The starting design is a 125-residue nanobody modelled against a Burkholderiales protein containing a surface-adhesin protein E-like domain. Both chains are numbered sequentially, without antibody-specific numbering.

Target sequence: MKRLILPLVLICLSATASAQWTPVIVDEMVITYIDRNTLRGPRDKSGLVRMWWLMDYQLVQIADERGYFSRLHHSEFDCKGQRMRLLSVALLSEHMGLGEVVFEDPVPRKWTPVQDQSFQDALRDIACINY

Starting nanobody: DVQLVESGGGLVNPGGSLRLSCAASGRTFSTYDMGWFRQAPGKEREFVVAIGPNGRTVDAVSLEGRFTISRDNAKNTVYLQINSLRPEDTAVYYCASNSRGYGVILVVASGYDYWGQGTLVTVSS

The predicted pose of the binder on its target:
């Protein structure tokens, strides 16, 4: 009865879709990636854009005594205003969003201002390029 | 506005070297992030190398350290030294700048505000 386990493992590896991650920001300790395929289509009238983005750490990070190497975000950006919000976050035990989910928070947060010239401002500018 | 003008492109033999220059117009060049991108026929524009105001550099890992950026703030000029040239390095090379000062180096074309017209580098096969 071990045949079912092997097919599930292969499906999970295929679902990681490593080709979707595009690097956008480089720092000494972390590379930030976006999934350009999850930017919702052509610009709409609302000026709001949702984007999946990932931070991949060179060194292990610790949360509640558990190690993780990547942090997966789903965020919404206001391309007409200077604000953004987190829709969900997950911490993954391996690089590039792989491995076990160490922690997740699926609860959307309130809108927060984006300070000029901040890291969040860079992300917003990238997310809003087609607006 | 910033104007960027690349020069130094041309025909080179495989294994050779080439130095590209990018002259920038503007008063405060020293505060800009500067980058080099390239676009081969039929391909997307890709990141090559960038340099921040403090001299920190980031290069594309796939290029194996063959591409070196430097800047001369007194001359408002950025250089790209290309060594061990290969036929696959044939492309139009673009200089780009980002004057917003995010404190991090952007490695994607959409992170750069100003672009030169490009200079063609051809490596004979």
């Amino acid at each position: 009865m071990k045949r079912l386990i092997l097919p599930l493992v292969l499906i999970c590896l295929s679902a990681t879709a490593s080709a979707q991650w595009t690097p956008v920001i480089v720092d000494e300790m972390v590379i930030t990636y976006i999934d350009r395929n999850t930017l919702r289509g052509p610009r709409d009238k609302s000026g709001l854009v949702r984007m999946w983005w990932l931070m991949d750490y060179q060194l292990v990070q610790i949360a509640d005594e558990r190690g993780y190497f990547s942090r997966l975000h789903h965020s919404e950006f206001d391309c007409k205003g200077q604000r953004m919000r987190l829709l969900s976050v997950a911490l993954l035990s391996e690089h590039m969003g792989l491995g076990e989910v160490v922690f997740e928070d699926p609860v959307p947060r309130k809108w927060t201002p984006v300070q000029d010239q901040s890291f969040q401002d860079a992300l917003r500018d990238i997310a809003c390029i087609n607006y | 506005d910033v104007q960027l003008v690349e020069s130094g492109g041309g025909l080179v033999n495989p294994g050779g070297s080439l130095r590209l220059s990018c002259a920038a117009s503007g008063r405060t060049f020293s505060t800009y992030d500067m980058g080099w991108f390239r676009q081969a026929p039929g391909k997307e524009r890709e990141f090559v190398v960038a340099i921040g105001p403090n001299g920190r550099t980031v290069d594309a890992v796939s290029l194996e350290g063959r591409f070196t950026i430097s800047r001369d703030n007194a001359k408002n000029t950025v250089y790209l030294q290309i060594n061990s040239l290969r036929p696959e390095d044939t492309a139009v090379y673009y200089c780009a700048s980002n004057s917003r000062g995010y404190g991090v180096i952007l490695v994607v074309a959409s992170g750069y505000d100003y672009w030169g017209q490009g200079t063609l580098v051809t490596v004979s096969s």

The nanobody's CDR3 runs along a target strand, with Ile105 and Val107 forming backbone hydrogen bonds to the target's Val26 and Val24. Nearby, the binder's Arg100 and Tyr102 meet a target helix carrying Asp121 and Asp125. CDR2 touches target Val26, and framework Glu44 pairs with target Arg36. All structures and binding effects here are computed estimates, not measurements.

## Round 1: Y102W and L106I

The Y102W/L106I variant is predicted to bind more strongly. In CDR3, Tyr102 lay against the target's Gln117, Asp121 and Ala122 and hydrogen-bonded to Asp125. Trp102 covers all of these and hydrogen-bonds to Asp121 instead, while Ile106 keeps leucine's contact with target Ile25. The broader ring may suit the helix, although neither mutation is tested alone. Both are carried forward.

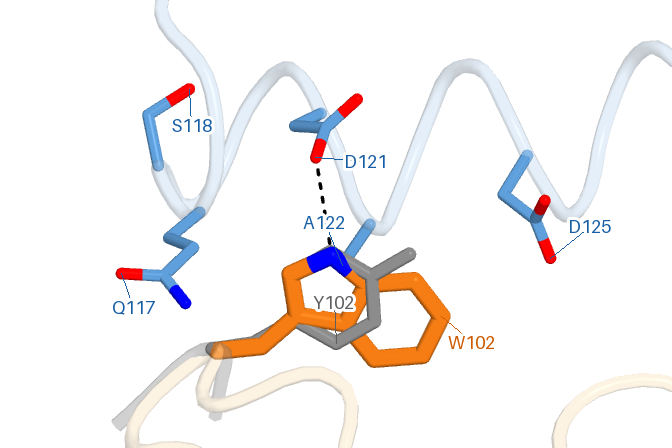
Y102W beside target Gln117, Asp121, Ala122 and Asp125, with the old side chain gray, the new one orange and the target blue. Each close-up shows one of several predicted models, with close polar atoms joined by dashes; the description keeps to bonds found in a majority of the models.

## Round 2: V107F

V107F is computed to be highly unfavorable. The binder's Val107 rests on target Pro23, Val24 and Val26, in the middle of the backbone pairing. With phenylalanine no reliable arrangement emerges, perhaps because the ring is too bulky for such a close approach.

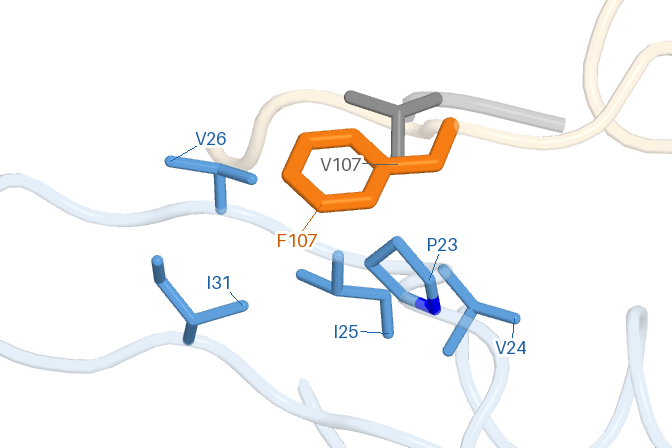
V107F laid onto the earlier pose, near target Pro23, Val24 and Val26.

## Round 3: V107K

With V107K, the predicted association deteriorates sharply, and the binder's position again becomes uncertain. Lysine puts a long, charged chain where valine met a nonpolar patch of the target, a likely mismatch.

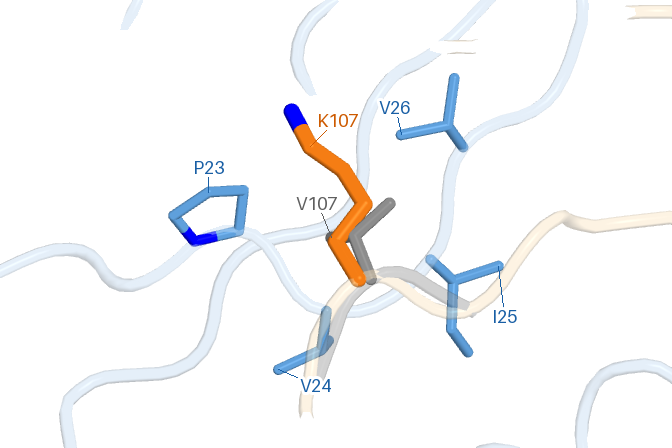
V107K laid onto the earlier pose, near target Pro23, Val24 and Val26.

## Round 4: G101N and I106L

Should G101N and I106L be made, recognition is expected to suffer greatly. CDR3 residue 101 only grazes target Gln117 in either form, and Leu106 still meets target Ile25. However, the binder's Arg100 loses its backbone hydrogen bond to Gln117. Glycine may permit a backbone shape that this bond needs, though the leucine could also contribute.

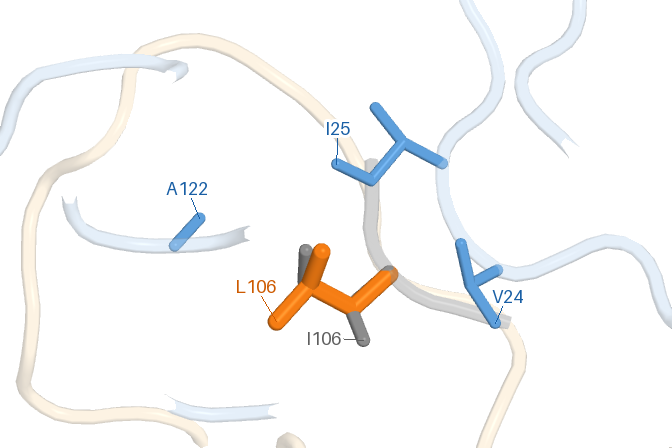
I106L near target Val24, Ile25 and Ala122.

## Round 5: V108I

V108I is predicted to enhance affinity. The binder's Val108 touched target Val24; isoleucine keeps that contact and also reaches Ile126 on the target helix. Its extra carbon plausibly fills nonpolar space between strand and helix while preserving the β-branching that strands favor. Ile108 joins Trp102 and Ile106 in the best design so far.

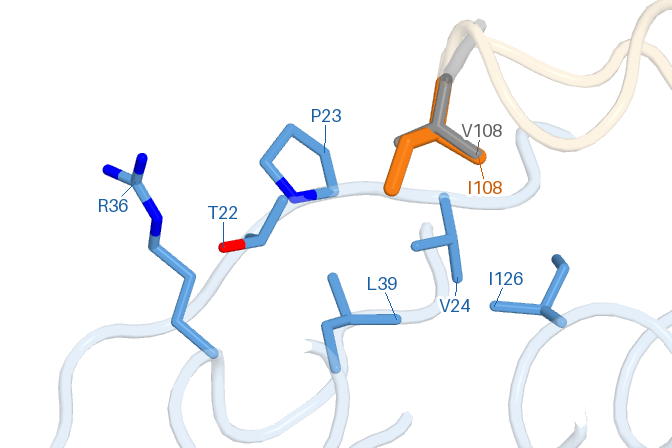
V108I among target Val24, Leu39 and Ile126.

## Round 6: W102Y and I108P

Together, W102Y and I108P greatly lower the modelled affinity. No dependable complex remains in which to trace residue 102 on the target helix or residue 108 against target Val24 and Ile126. Since the starting design accommodates Tyr102, suspicion falls on proline, which constrains the backbone beside the strand pairing.

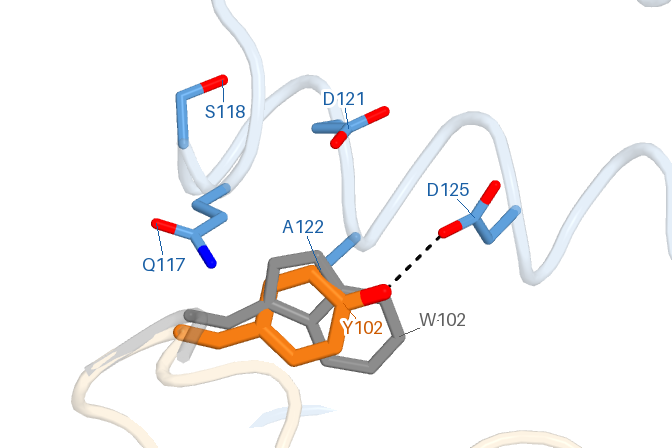
W102Y near target Gln117, Asp121, Ala122 and Asp125.

## Round 7: V104W and V107L

The V104W/V107L variant appears in the model to be a far weaker binder. Leu107 retains valine's contacts, and Trp104 extends from target Ile25 and Asp27 to Ser118 and Phe119. The binder's Arg56 and Arg100 also gain contacts, including a salt bridge from Arg100 to target Asp121. Yet the hydrogen bonds from Arg100 to target Gln117 and from Trp102 to Asp121 disappear. The added bulk may unsettle the loop, outweighing the new contacts.

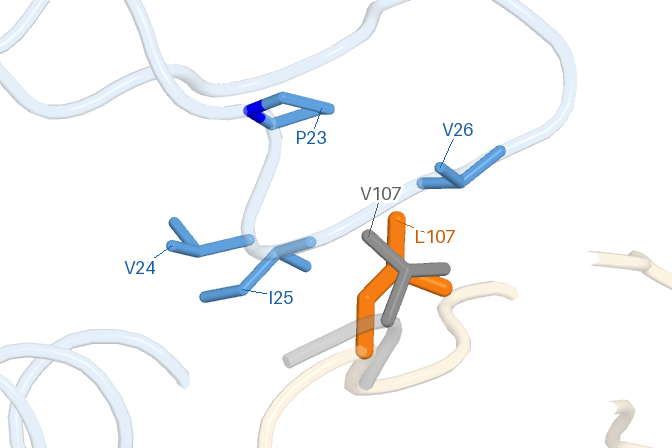
V107L near target Pro23, Val24 and Val26.

## Round 8: I105D and I108V

The pairing of I105D with I108V is computed to be very unfavorable, leaving no trustworthy complex. Valine merely restores the residue 108 present after round 1, which implicates Asp105. Although Ile105 bonds to target Val26 through its backbone, aspartate is a poor strand former and may also be repelled by the target's nearby Asp27.

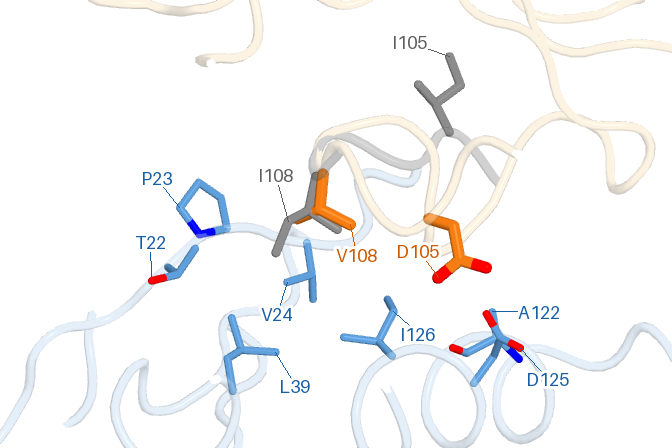
I105D and I108V laid onto the earlier pose, with target Val24, Asp125 and Ile126.

## Round 9: R56V and G101P

With R56V and G101P, modelled association falls steeply and the binder finds no convincing placement. In the best design so far, CDR2 Arg56 forms a salt bridge with target Asp27, which valine cannot make. Proline meanwhile stiffens CDR3 near target Gln117. Either could be responsible.

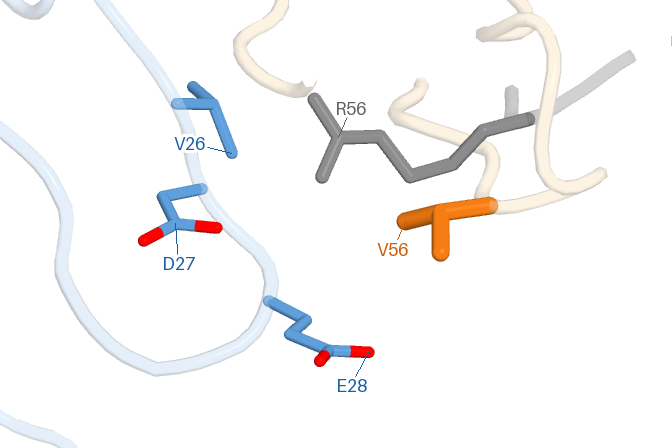
R56V near target Val26, Asp27 and Glu28.

## Round 10: V58I

If V58I is made, recognition is expected to weaken. This CDR2 residue leans on target Val26 before and after, so the contacts do not explain the decline. Unlike at position 108, the extra carbon finds no new partner.

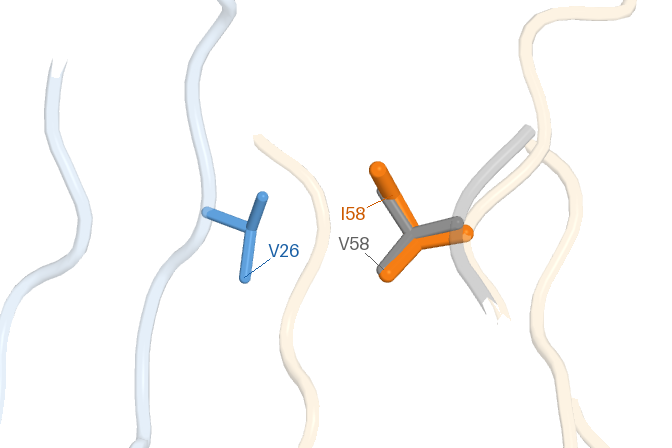
V58I beside target Val26.

## Round 11: G101Q

G101Q is predicted to reduce affinity. Like glycine, the binder's Gln101 only brushes target Gln117, and the backbone bond from Arg100 to that residue is again lost. This single mutation supports the inference that glycine helps shape the loop.

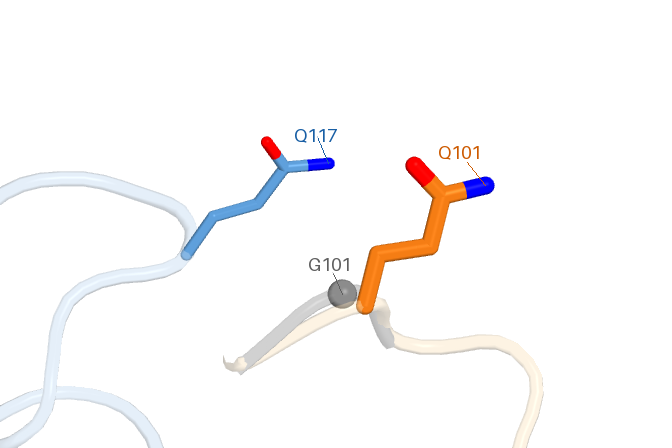
G101Q near target Gln117, with the old binder laid onto the new pose.

## Round 12: G101Y and V107Y

Combining G101Y and V107Y lowers computed affinity severely, with no well-defined complex. One ring replaces the glycine beside target Gln117, and the other replaces the valine on the target's Pro23, Val24 and Val26. Both positions have already resisted larger residues, so the cost cannot be apportioned.

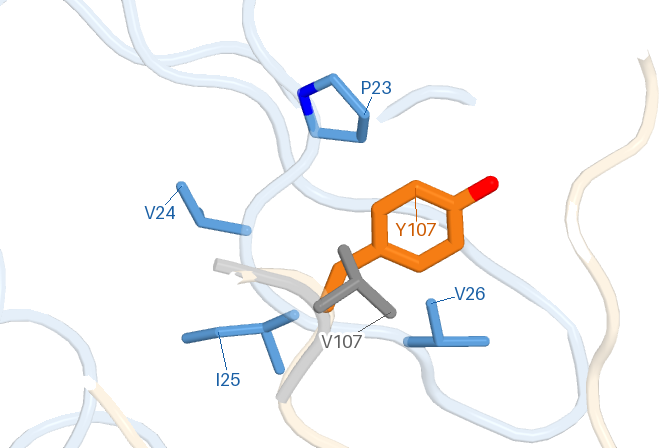
V107Y near target Pro23, Val24 and Val26.

## Round 13: I105W and S110N

The I105W/S110N variant is modelled as a much weaker binder whose position is unresolved. Both mutations affect CDR3, where Ile105 paired with target Val26 and Ser110 touched target Ile129. Either larger side chain might disturb the fit, but their effects are not separable.

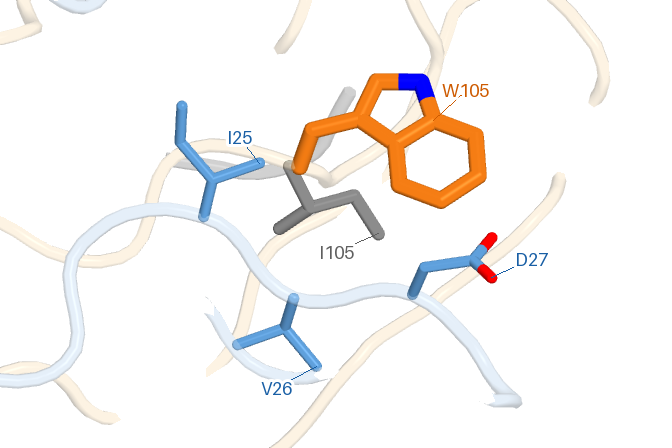
I105W near target Ile25, Val26 and Asp27.

## Round 14: G101S and I106L

G101S with I106L is predicted to be strongly unfavorable. Ser101 still skims target Gln117 and Leu106 still meets target Ile25. Arg100 gains packing against target Asp125 but loses its bond to Gln117, while Trp102 loses hold of target Asp121. Even serine may therefore distort the loop. Both variants restoring Leu106 fare worse than G101Q alone, hinting that Ile106 matters too.

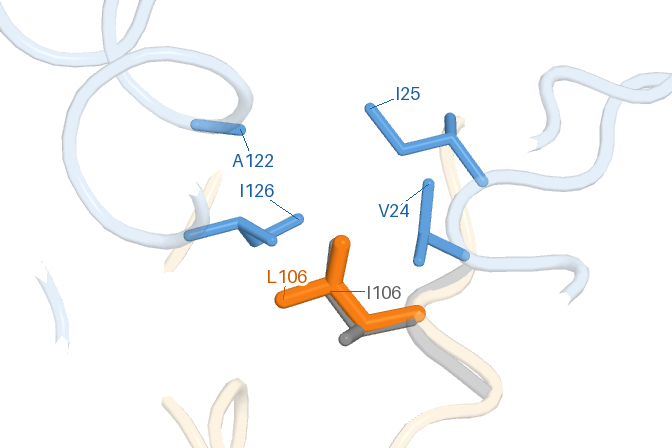
I106L near target Val24, Ile25 and Ile126.

## Round 15: R100T and I108L

With R100T and I108L, the expected association worsens drastically and no credible placement is found. Threonine cannot reproduce the binder's salt bridge to target Asp125, and leucine presents a differently branched shape to target Val24 and Ile126. Their individual roles remain unknown.

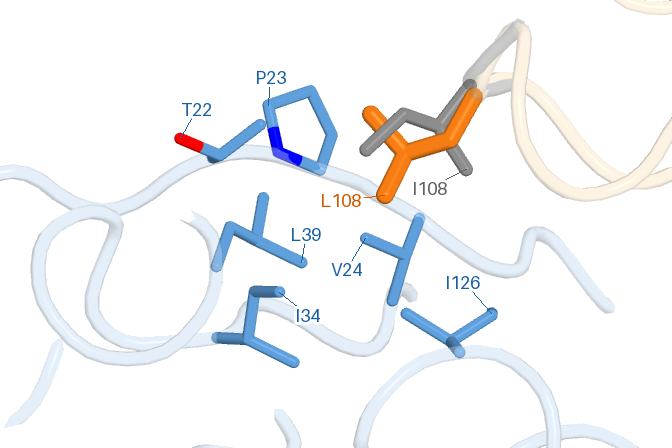
I108L laid onto the earlier pose, near target Val24, Leu39 and Ile126.

## Round 16: W102E and I105F

Should W102E and I105F be introduced, recognition is predicted to deteriorate greatly. Phe105 keeps the backbone bond to target Val26, but Glu102 makes no lasting target contact, plausibly repelled by the target's Asp121 and Asp125. The binder shifts: its Ser99 bonds to target Gln117 in place of Arg100, which now touches target Ala122. The lost ring is a likely cause, though not an isolated one.

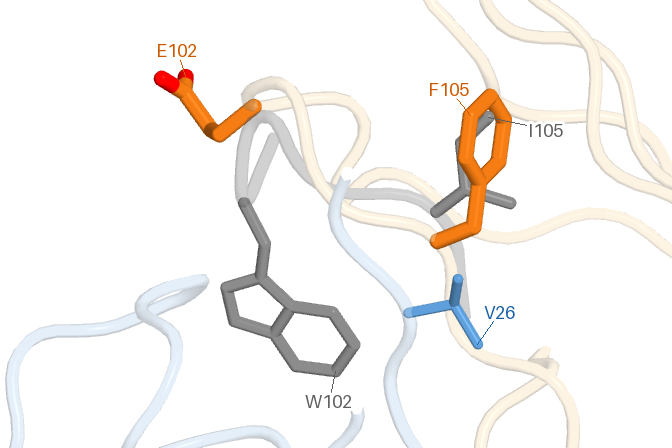
W102E and I105F with target Val26, the old binder laid onto the new pose.

## The resulting design

The best design overall comes from round 5 and carries Y102W, L106I and V108I. It is predicted to bind far better than the starting nanobody, with moderate confidence in the modelled interface.

Final sequence: DVQLVESGGGLVNPGGSLRLSCAASGRTFSTYDMGWFRQAPGKEREFVVAIGPNGRTVDAVSLEGRFTISRDNAKNTVYLQINSLRPEDTAVYYCASNSRGWGVIIVIASGYDYWGQGTLVTVSS

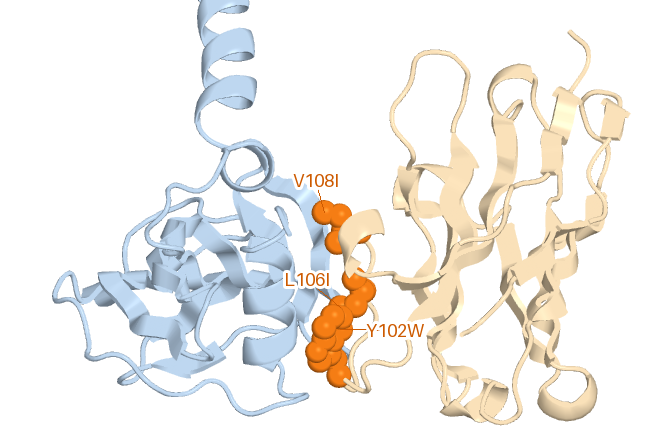
The final complex, with the target pale blue, the binder pale orange and the mutated side chains as orange spheres.

The predictions favor a CDR3 that pairs with the target strand through binder residues 105 and 107, within a run of β-branched, nonpolar side chains: Val104, Ile105, Ile106, Val107 and Ile108. Ile108 has the most direct support, bridging the target's Val24 and Ile126. Against the acidic target helix, they favor Arg100 for Asp125, a flexible Gly101 and a broad, hydrogen-bonding Trp102. At the edges, the preferred model keeps the binder's Val58 on target Val26, Arg56 with target Asp27, and Glu44 with target Arg36 and Arg40.

The predictions most directly discourage phenylalanine or lysine at binder position 107, aspartate at 105, replacement of Gly101 and enlargement of Val58. Glutamate at 102, tryptophan at 104 and proline at 108 also look unpromising, although each appears only alongside another mutation.